Interviewer: The target is a Rieske domain-containing protein: MSDLERICAVGDVPDDTTFLFRVRAADEDDAEEREAILVRTDDGIRGWLNYCMHLTHIKLDKGSGAPMRNGEVICQNHGAYFEADTGYCNYGPCEGAVLDDLELTVDGDHVFLSDDEFDYVGQGEIETDPADRSSSSNVEF

The starting design is a 64-residue minibinder: GLMEIFLRNRRLKRAFRRYAREYYRRRYGTPSPYQSSFREYRAALAEFFRYVEERGLLAEILAQ

Co-folded model of the target and the binder:
């Protein structure tokens, strides 16, 4: 465990929403970034990839935290509820699906990414390519 | 059953993640071909559970 990648302090993980960060596949040069979330549960901190299992292009945390209630992360698009500690969808259009987990290590006041399939990239959402920030109407067609 | 173990055991989740990458590669040509679909997720998980049961792999997976 000599090369753990630190994500944040334990105290940085909110109680009532999610903490957003980025990873990329460890085995692939030029792998695209992917988003992931940390959530606090009764038993500690869990990590999940940041997408709804109903439609995987839909983000749970859209940049300012996913809504949570009663230990569940809520997908706002179609009302899927995911148990924060297991990733299980217990309500909504994808009931029965389970979020993709990330292995974490909590040591002292630090949360580390310890999943051998991913490398840590940074905190926050994936940045949009500046060229793609233009106001062009290509999304309409 | 396997779903209950799957919910609570990250080794089984990790085994599924590796299986699903290959499952998606075979069917869609990429390790994560997300157009959408809970149905595709369900199919992959069901095939994985069958694979684990038919090959008697559970103890090996849990022992890591």
């Amino acid at each position: 465990m000599s090369d753990l990648e630190r994500i944040c302090a334990v105290g940085d993980v909110p109680d009532d929403t999610t903490f957003l960060f980025r990873v990329r596949a460890a085995d692939e040069d030029d792998a695209e970034e992917r988003e992931a979330i940390l959530v606090r549960t009764d038993d500690g901190i869990r990590g999940w990839l940041n997408y709804c299992m109903h439609l995987t292009h839909i983000k749970l945390d859209k940049g300012s935290g996913a809504p949570m209630r009663n230990g569940e992360v809520i997908c706002q698009n179609h009302g899927a509820y995911f148990e924060a500690d297991t990733g299980y969808c217990n309500y909504g259009p994808c009931e029965g699906a389970v979020l993709d987990d990330l292995e974490l290590t909590v040591d002292g006041d630090h949360v580390f990414l310890s999943d051998d399939e991913f490398d840590y990239v940074g905190q926050g959402e994936i940045e949009t390519d500046p060229a793609d920030r233009s106001s062009s109407s290509n999304v309409e067609f | 059953g396997l779903m209950e173990i799957f919910l609570r055991n990250r080794r089984l989740k990790r085994a599924f993640r590796r299986y699903a990458r290959e499952y998606y590669r075979r069917r869609y040509g990429t390790p994560s071909p997300y157009q959408s679909s809970f149905r595709e997720y369900r199919a992959a998980l069901a095939e994985f559970f069958r694979y684990v049961e038919e090959r008697g792999l559970l103890a090996e997976i849990l022992a890591q």

What is the site like?

Designer: It is mostly loops, with a few strand residues. The target offers acidic side chains such as Asp100, Asp101 and Glu117, and nonpolar or aromatic ones such as Met53, Tyr88 and Val98. Every structure and outcome here is a computed prediction, unconfirmed by experiment. The starting binder has no reliable placement, and each mutant is compared with the reference, the best design so far.

Interviewer: What does p.Arg8Tyr do in the binder's first helix?

Designer: Predicted affinity is essentially unchanged, so Arg8 stays. Neither version docks convincingly, leaving no contacts to interpret.

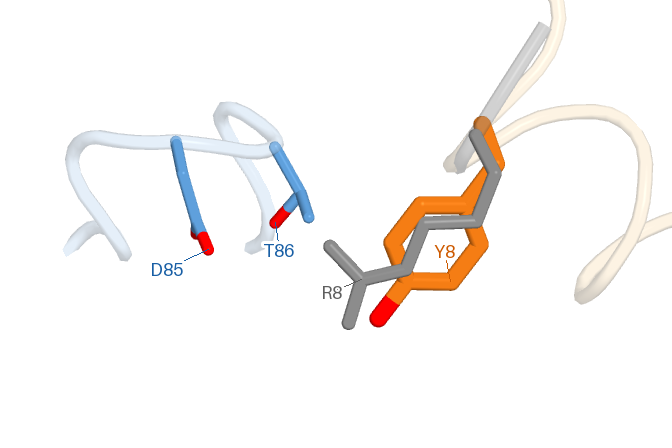
The p.Arg8Tyr substitution, with the old side chain gray, the new one orange, and target Asp85 and Thr86 blue. Dashes in these pictures mark polar contacts in a single prediction; a bond that most other predictions lack is treated as absent in the text.

Interviewer: And p.Tyr41Phe, in the third helix?

Designer: That is a predicted loss, and Tyr41 stays. The substitution removes only a hydroxyl, but with both poses uncertain, its role is unclear.

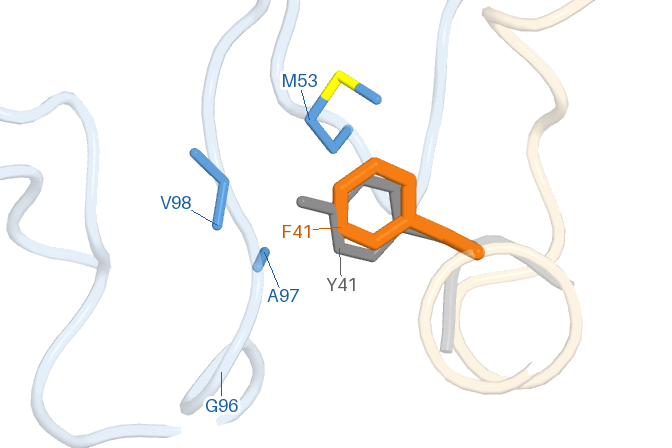
The p.Tyr41Phe substitution with target Met53, Ala97 and Val98.

Interviewer: What about p.Arg10His, in the second helix?

Designer: Predicted affinity increases, and this mutant becomes the reference. The binder now takes a credible pose, with His10 hydrogen bonding to target Asp101 and resting against both it and Glu103. A compact polar ring may suit this acidic spot better than a long, flexible arginine.

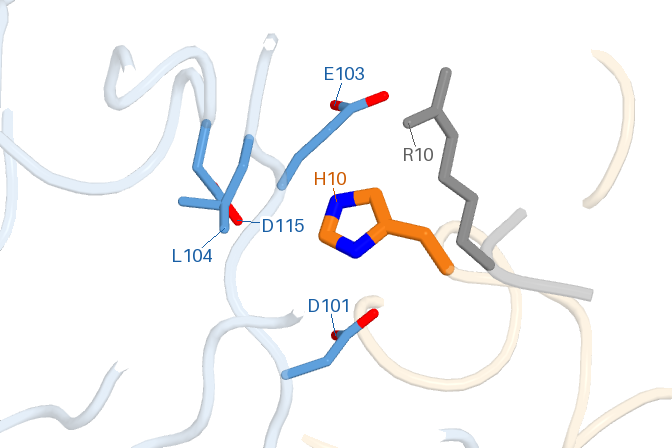
The p.Arg10His substitution with target Asp101, Glu103 and Asp115.

Interviewer: How does p.Phe38Leu fare in the third helix?

Designer: Predicted affinity holds about level, and Phe38 stays. Phenylalanine touches target Cys94 and Ala97, while leucine reaches only Cys94. Binder Arg17 also leaves target Phe118, at no evident cost.

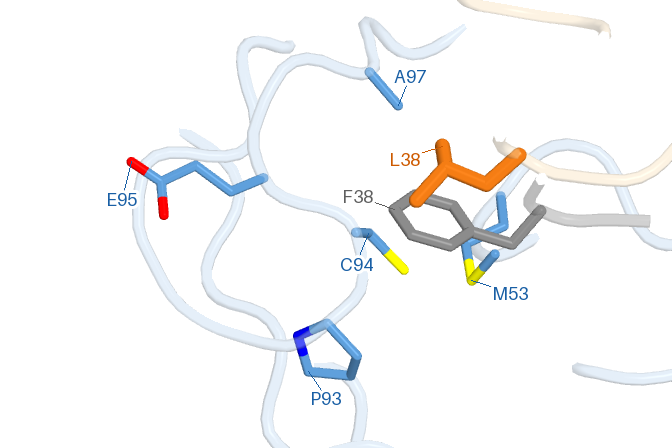
The p.Phe38Leu substitution with target Cys94 and Ala97.

Interviewer: And p.Lys13Arg, in the second helix?

Designer: Predicted affinity decreases. Lys13 lies against target Trp48 and Asp101, close to the positive Arg46. Arginine keeps the charge, yet the pose becomes uncertain, perhaps because its broader tip fits poorly there.

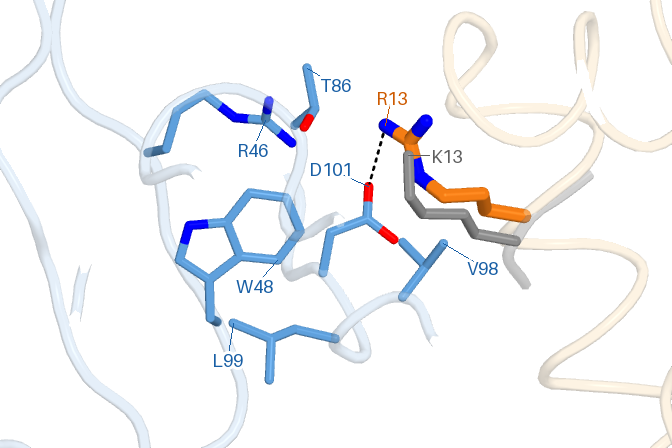
The p.Lys13Arg substitution with target Arg46, Trp48 and Asp101.

Interviewer: What does p.Tyr34Leu do in the binder's loop?

Designer: It makes no appreciable predicted difference, so Tyr34 remains. The tyrosine has no stable partner in this reference. Leucine meets target Thr56, while binder Arg21 loses a salt bridge to target Glu28, and these changes may offset each other.

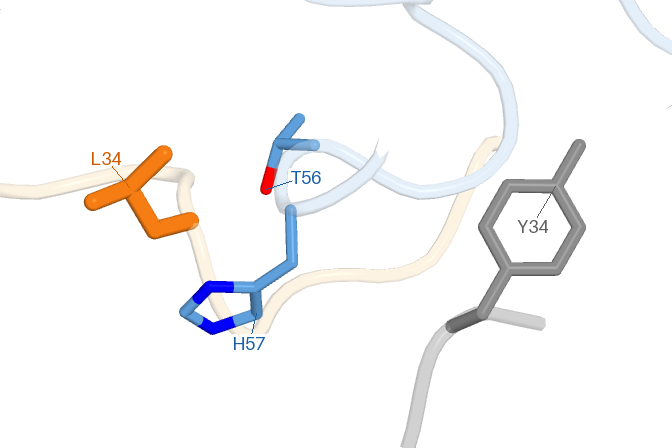
The p.Tyr34Leu substitution with target Thr56 and His57, the old binder overlaid on the new pose.

Interviewer: Back in the second helix, what about p.His10Asp?

Designer: A predicted loss follows, so His10 stays. Aspartate forms a salt bridge with target Arg46, but puts negative charge beside Asp101, histidine's hydrogen-bond partner. Binder Leu7 also loses its packing with target Thr86 and Val98. Repulsion and lost packing plausibly outweigh new contacts from binder Arg17, Arg21 and Ser36.

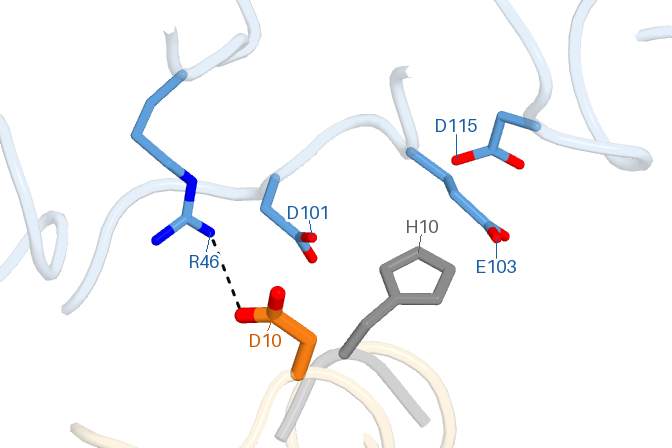
The p.His10Asp substitution with target Arg46 and Asp101.

Interviewer: And p.Arg14Asn, a turn along that helix?

Designer: Predicted affinity decreases. Arg14 forms a salt bridge with target Asp116, whereas the short, neutral asparagine leaves the binder without a dependable pose. Reach and positive charge probably help beside this acidic loop.

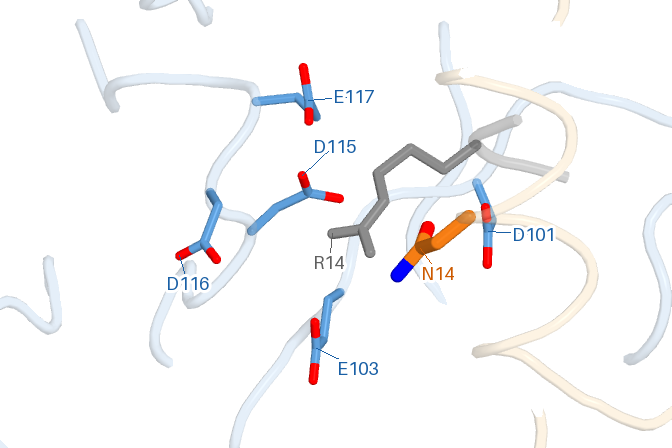
The p.Arg14Asn substitution with target Asp115, Asp116 and Glu117.

Interviewer: What happens with p.Gln35Pro in the loop?

Designer: It brings a predicted gain and joins His10 in the reference. Glutamine has no consistent contact, while proline sits against target His54. Binder Tyr34 now hydrogen bonds to target Arg34 and touches Thr56. Proline restricts the backbone, which may hold the loop toward the target.

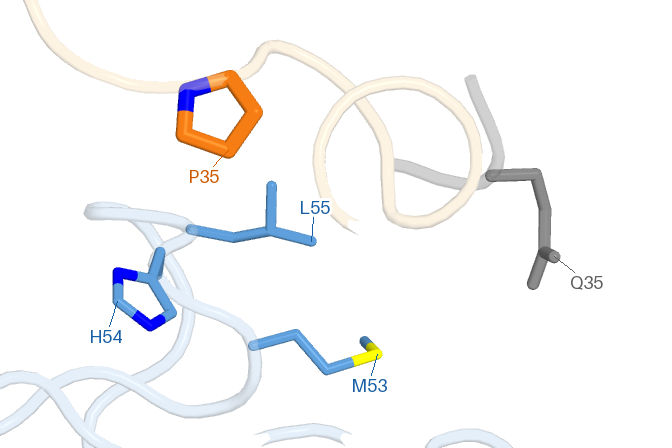
The p.Gln35Pro substitution with target Met53, His54 and Leu55, the old binder overlaid on the new pose.

Interviewer: And next door, p.Ser36Pro?

Designer: Predicted affinity increases greatly, and this mutant becomes the reference. Neither serine nor proline steadily touches the target here, but the neighbours gain contacts: binder Pro33 meets target Arg34, binder Tyr34 meets target Tyr51, and binder Pro35 meets target Thr56. The benefit seems indirect, through a stiffer loop.

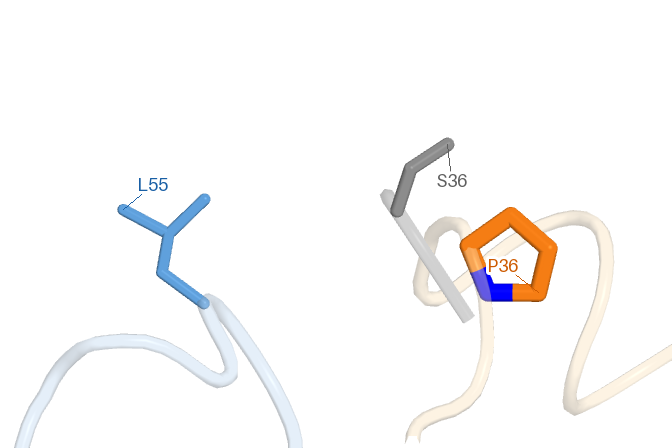
The p.Ser36Pro substitution with target Leu55.

Interviewer: With that loop in place, what does the reversal p.His10Arg do?

Designer: The predicted loss is large. Arginine forms salt bridges with target Glu103 and Asp115 but gives up the hydrogen bond to Asp101, and binder Arg17 loses its bridges to target Asp100 and Asp101. The new charge pairs apparently disturb a more valuable arrangement.

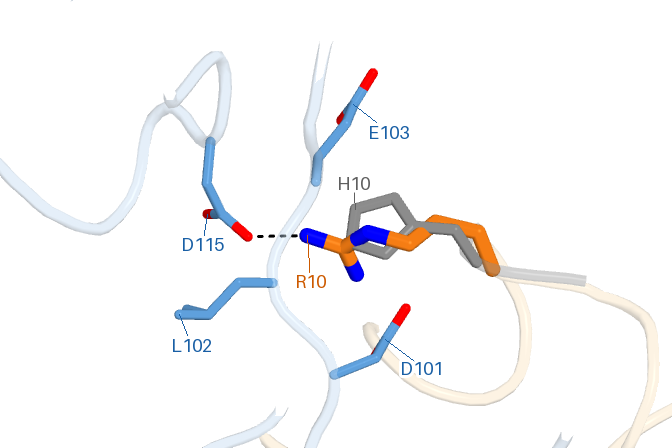
The p.His10Arg substitution with target Asp101, Glu103 and Asp115.

Interviewer: How about p.Lys13Met?

Designer: Predicted affinity decreases. Methionine keeps the packing against target Trp48 and Asp101 and removes the positive charge beside Arg46, yet binder Arg17 loses its bridge to target Asp100. Lysine's charge may be useful overall on this acidic surface.

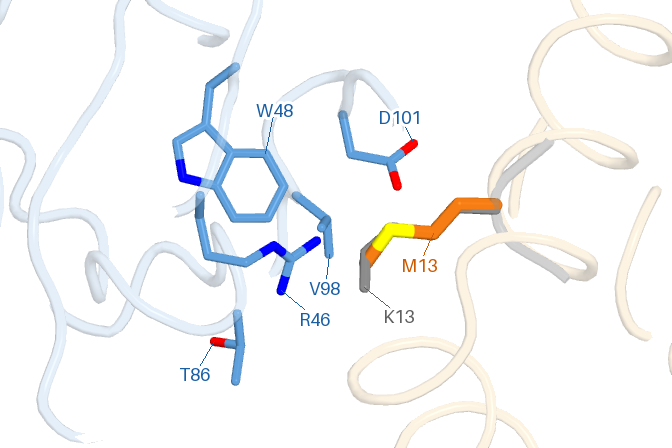
The p.Lys13Met substitution with target Arg46, Trp48 and Asp101.

Interviewer: And p.Arg14Tyr?

Designer: That gives a large predicted loss. Arg14 only grazes target Asp116 in this reference. Tyrosine leans on Glu117, while binder Arg17 loses its bridges to target Asp100 and Asp101. As with asparagine, removing the positive charge may be part of the cost.

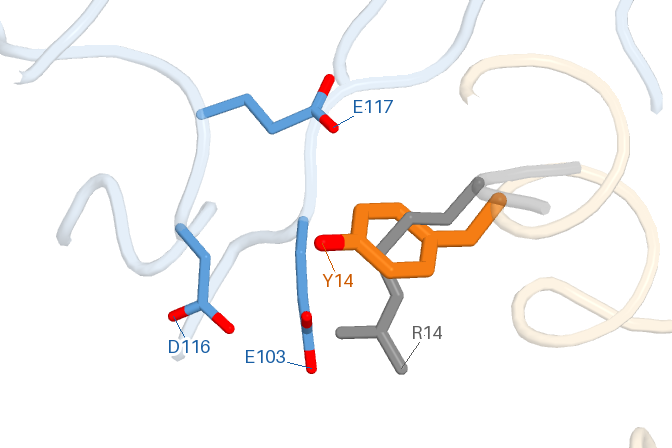
The p.Arg14Tyr substitution with target Glu103, Asp116 and Glu117.

Interviewer: What about p.Arg17Tyr, also in the second helix?

Designer: Predicted affinity decreases sharply. Arg17 forms salt bridges with target Asp100, Asp101, Asp115 and Glu117, and hydrogen bonds to the backbone of Asp101. With tyrosine, no trustworthy pose remains, presumably because a neutral ring cannot hold that acidic cluster.

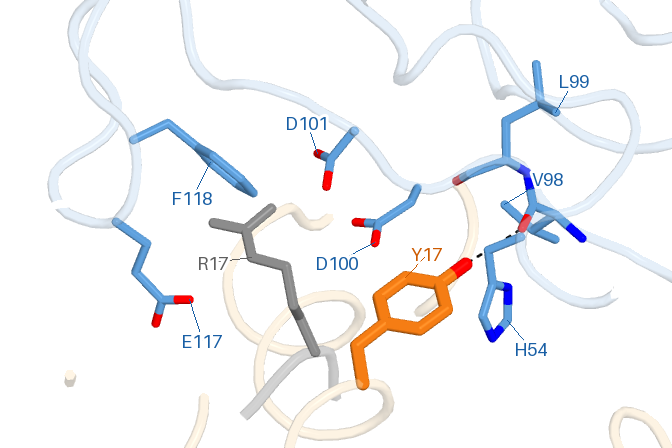
The p.Arg17Tyr substitution with target Asp100, Asp101 and Glu117.

Interviewer: In the first helix, what does p.Leu7Tyr do?

Designer: It causes a large predicted loss. Leu7 nestles against target Thr86, Tyr88 and Val98, and the mutant can no longer be placed reliably. Tyrosine is probably too bulky or polar for that patch.

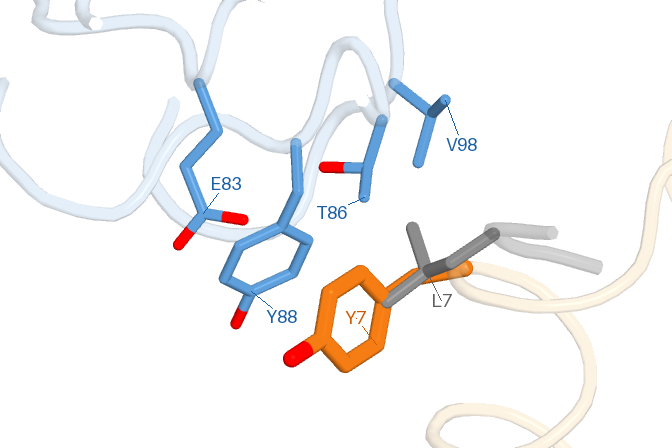
The p.Leu7Tyr substitution with target Thr86, Tyr88 and Val98.

Interviewer: And p.Tyr41His?

Designer: Predicted affinity decreases steeply. Both rings touch target Met53 and Ala97 and hydrogen bond to the backbone of Val98, so the local contacts do not explain it. Elsewhere, binder Arg14 and Pro35 gain polar contacts, while Arg17 loses target Asp100. Given the phenylalanine result, this position may need both tyrosine's larger ring and its hydroxyl.

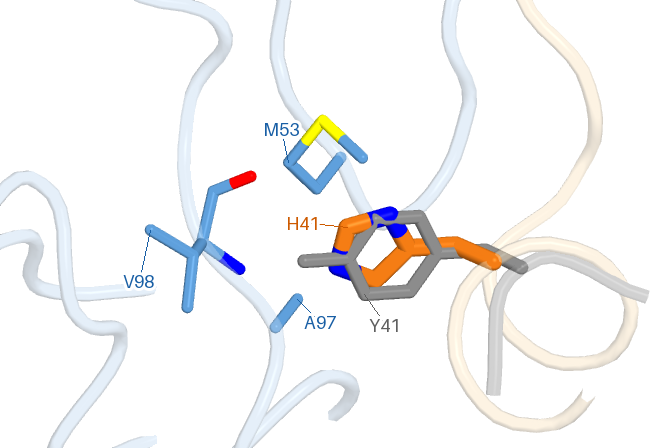
The p.Tyr41His substitution with target Met53, Ala97 and Val98.

Interviewer: What comes of p.Lys13Asn?

Designer: A large predicted loss results. Asparagine still touches target Asp101 and hydrogen bonds to the backbone there and at Leu99, but no longer reaches Trp48. Binder Arg17 again loses target Asp100. Taken together, the substitutions here suggest a need for a long, slender, positive side chain.

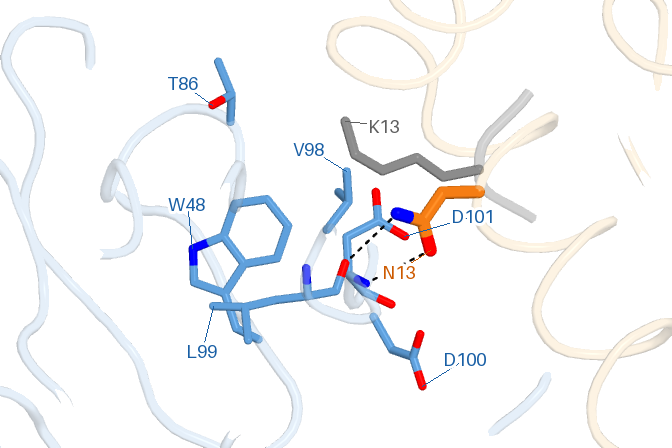
The p.Lys13Asn substitution with target Trp48, Leu99 and Asp101.

Interviewer: How does p.Phe38Leu fare against the present reference?

Designer: This time predicted affinity decreases. Leucine again keeps target Cys94 and loses Ala97. Binder His10 and Arg14 gain polar contacts with target Glu103, and binder Arg42 with the backbone of target Glu95, but binder Arg17 loses its bridges to target Asp100 and Asp101. The reshaped interface may be less tolerant of the smaller side chain.

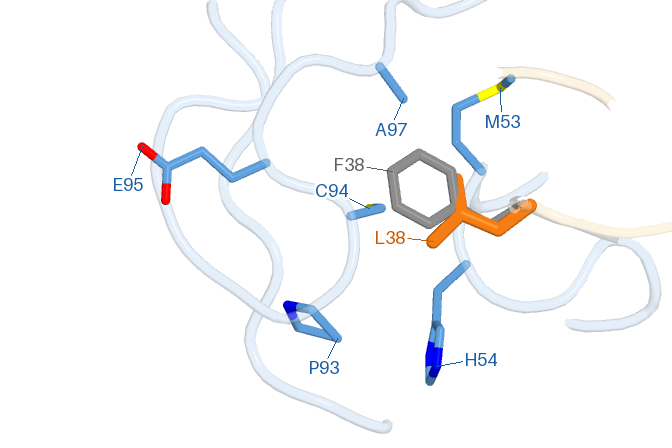
The p.Phe38Leu substitution with target Cys94, Glu95 and Ala97.

Interviewer: Which design is best overall?

Designer: The one carrying p.Arg10His, p.Gln35Pro and p.Ser36Pro, with a large predicted gain over the start and a confidently modelled interface. Its sequence is: GLMEIFLRNHRLKRAFRRYAREYYRRRYGTPSPYPPSFREYRAALAEFFRYVEERGLLAEILAQ

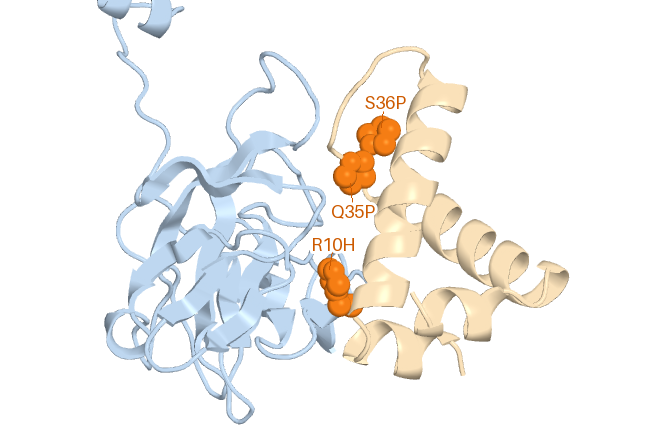
The whole final complex, with the target pale blue, the binder pale orange, and the substituted His10, Pro35 and Pro36 side chains as orange spheres.

Interviewer: So what does this target want from a binder?

Designer: The predictions favor a positive second helix facing the target's acidic loops, centred on Arg17, with Lys13 and Arg14 alongside and histidine at position 10. Binder Arg18 also bridges to target Asp116 and Glu117, though no mutant tests it.

Around that, they favor close packing: binder Phe6 and Leu7 against target Val98, binder Phe38 against target Cys94 and Ala97, and binder Tyr41 against target Met53 and Ala97, with its hydrogen bond to the Val98 backbone. Prolines at binder positions 35 and 36 appear to present residues 33 to 35 to target Arg34, Tyr51 and Thr56.

In the binder, they disfavor arginine or aspartate at 10, tyrosine at 7, neutral replacements at 13, 14 or 17, arginine at 13, and smaller side chains at 38 or 41. New contacts are generally a poor trade when Arg17 loses its salt bridges to target Asp100 or Asp101.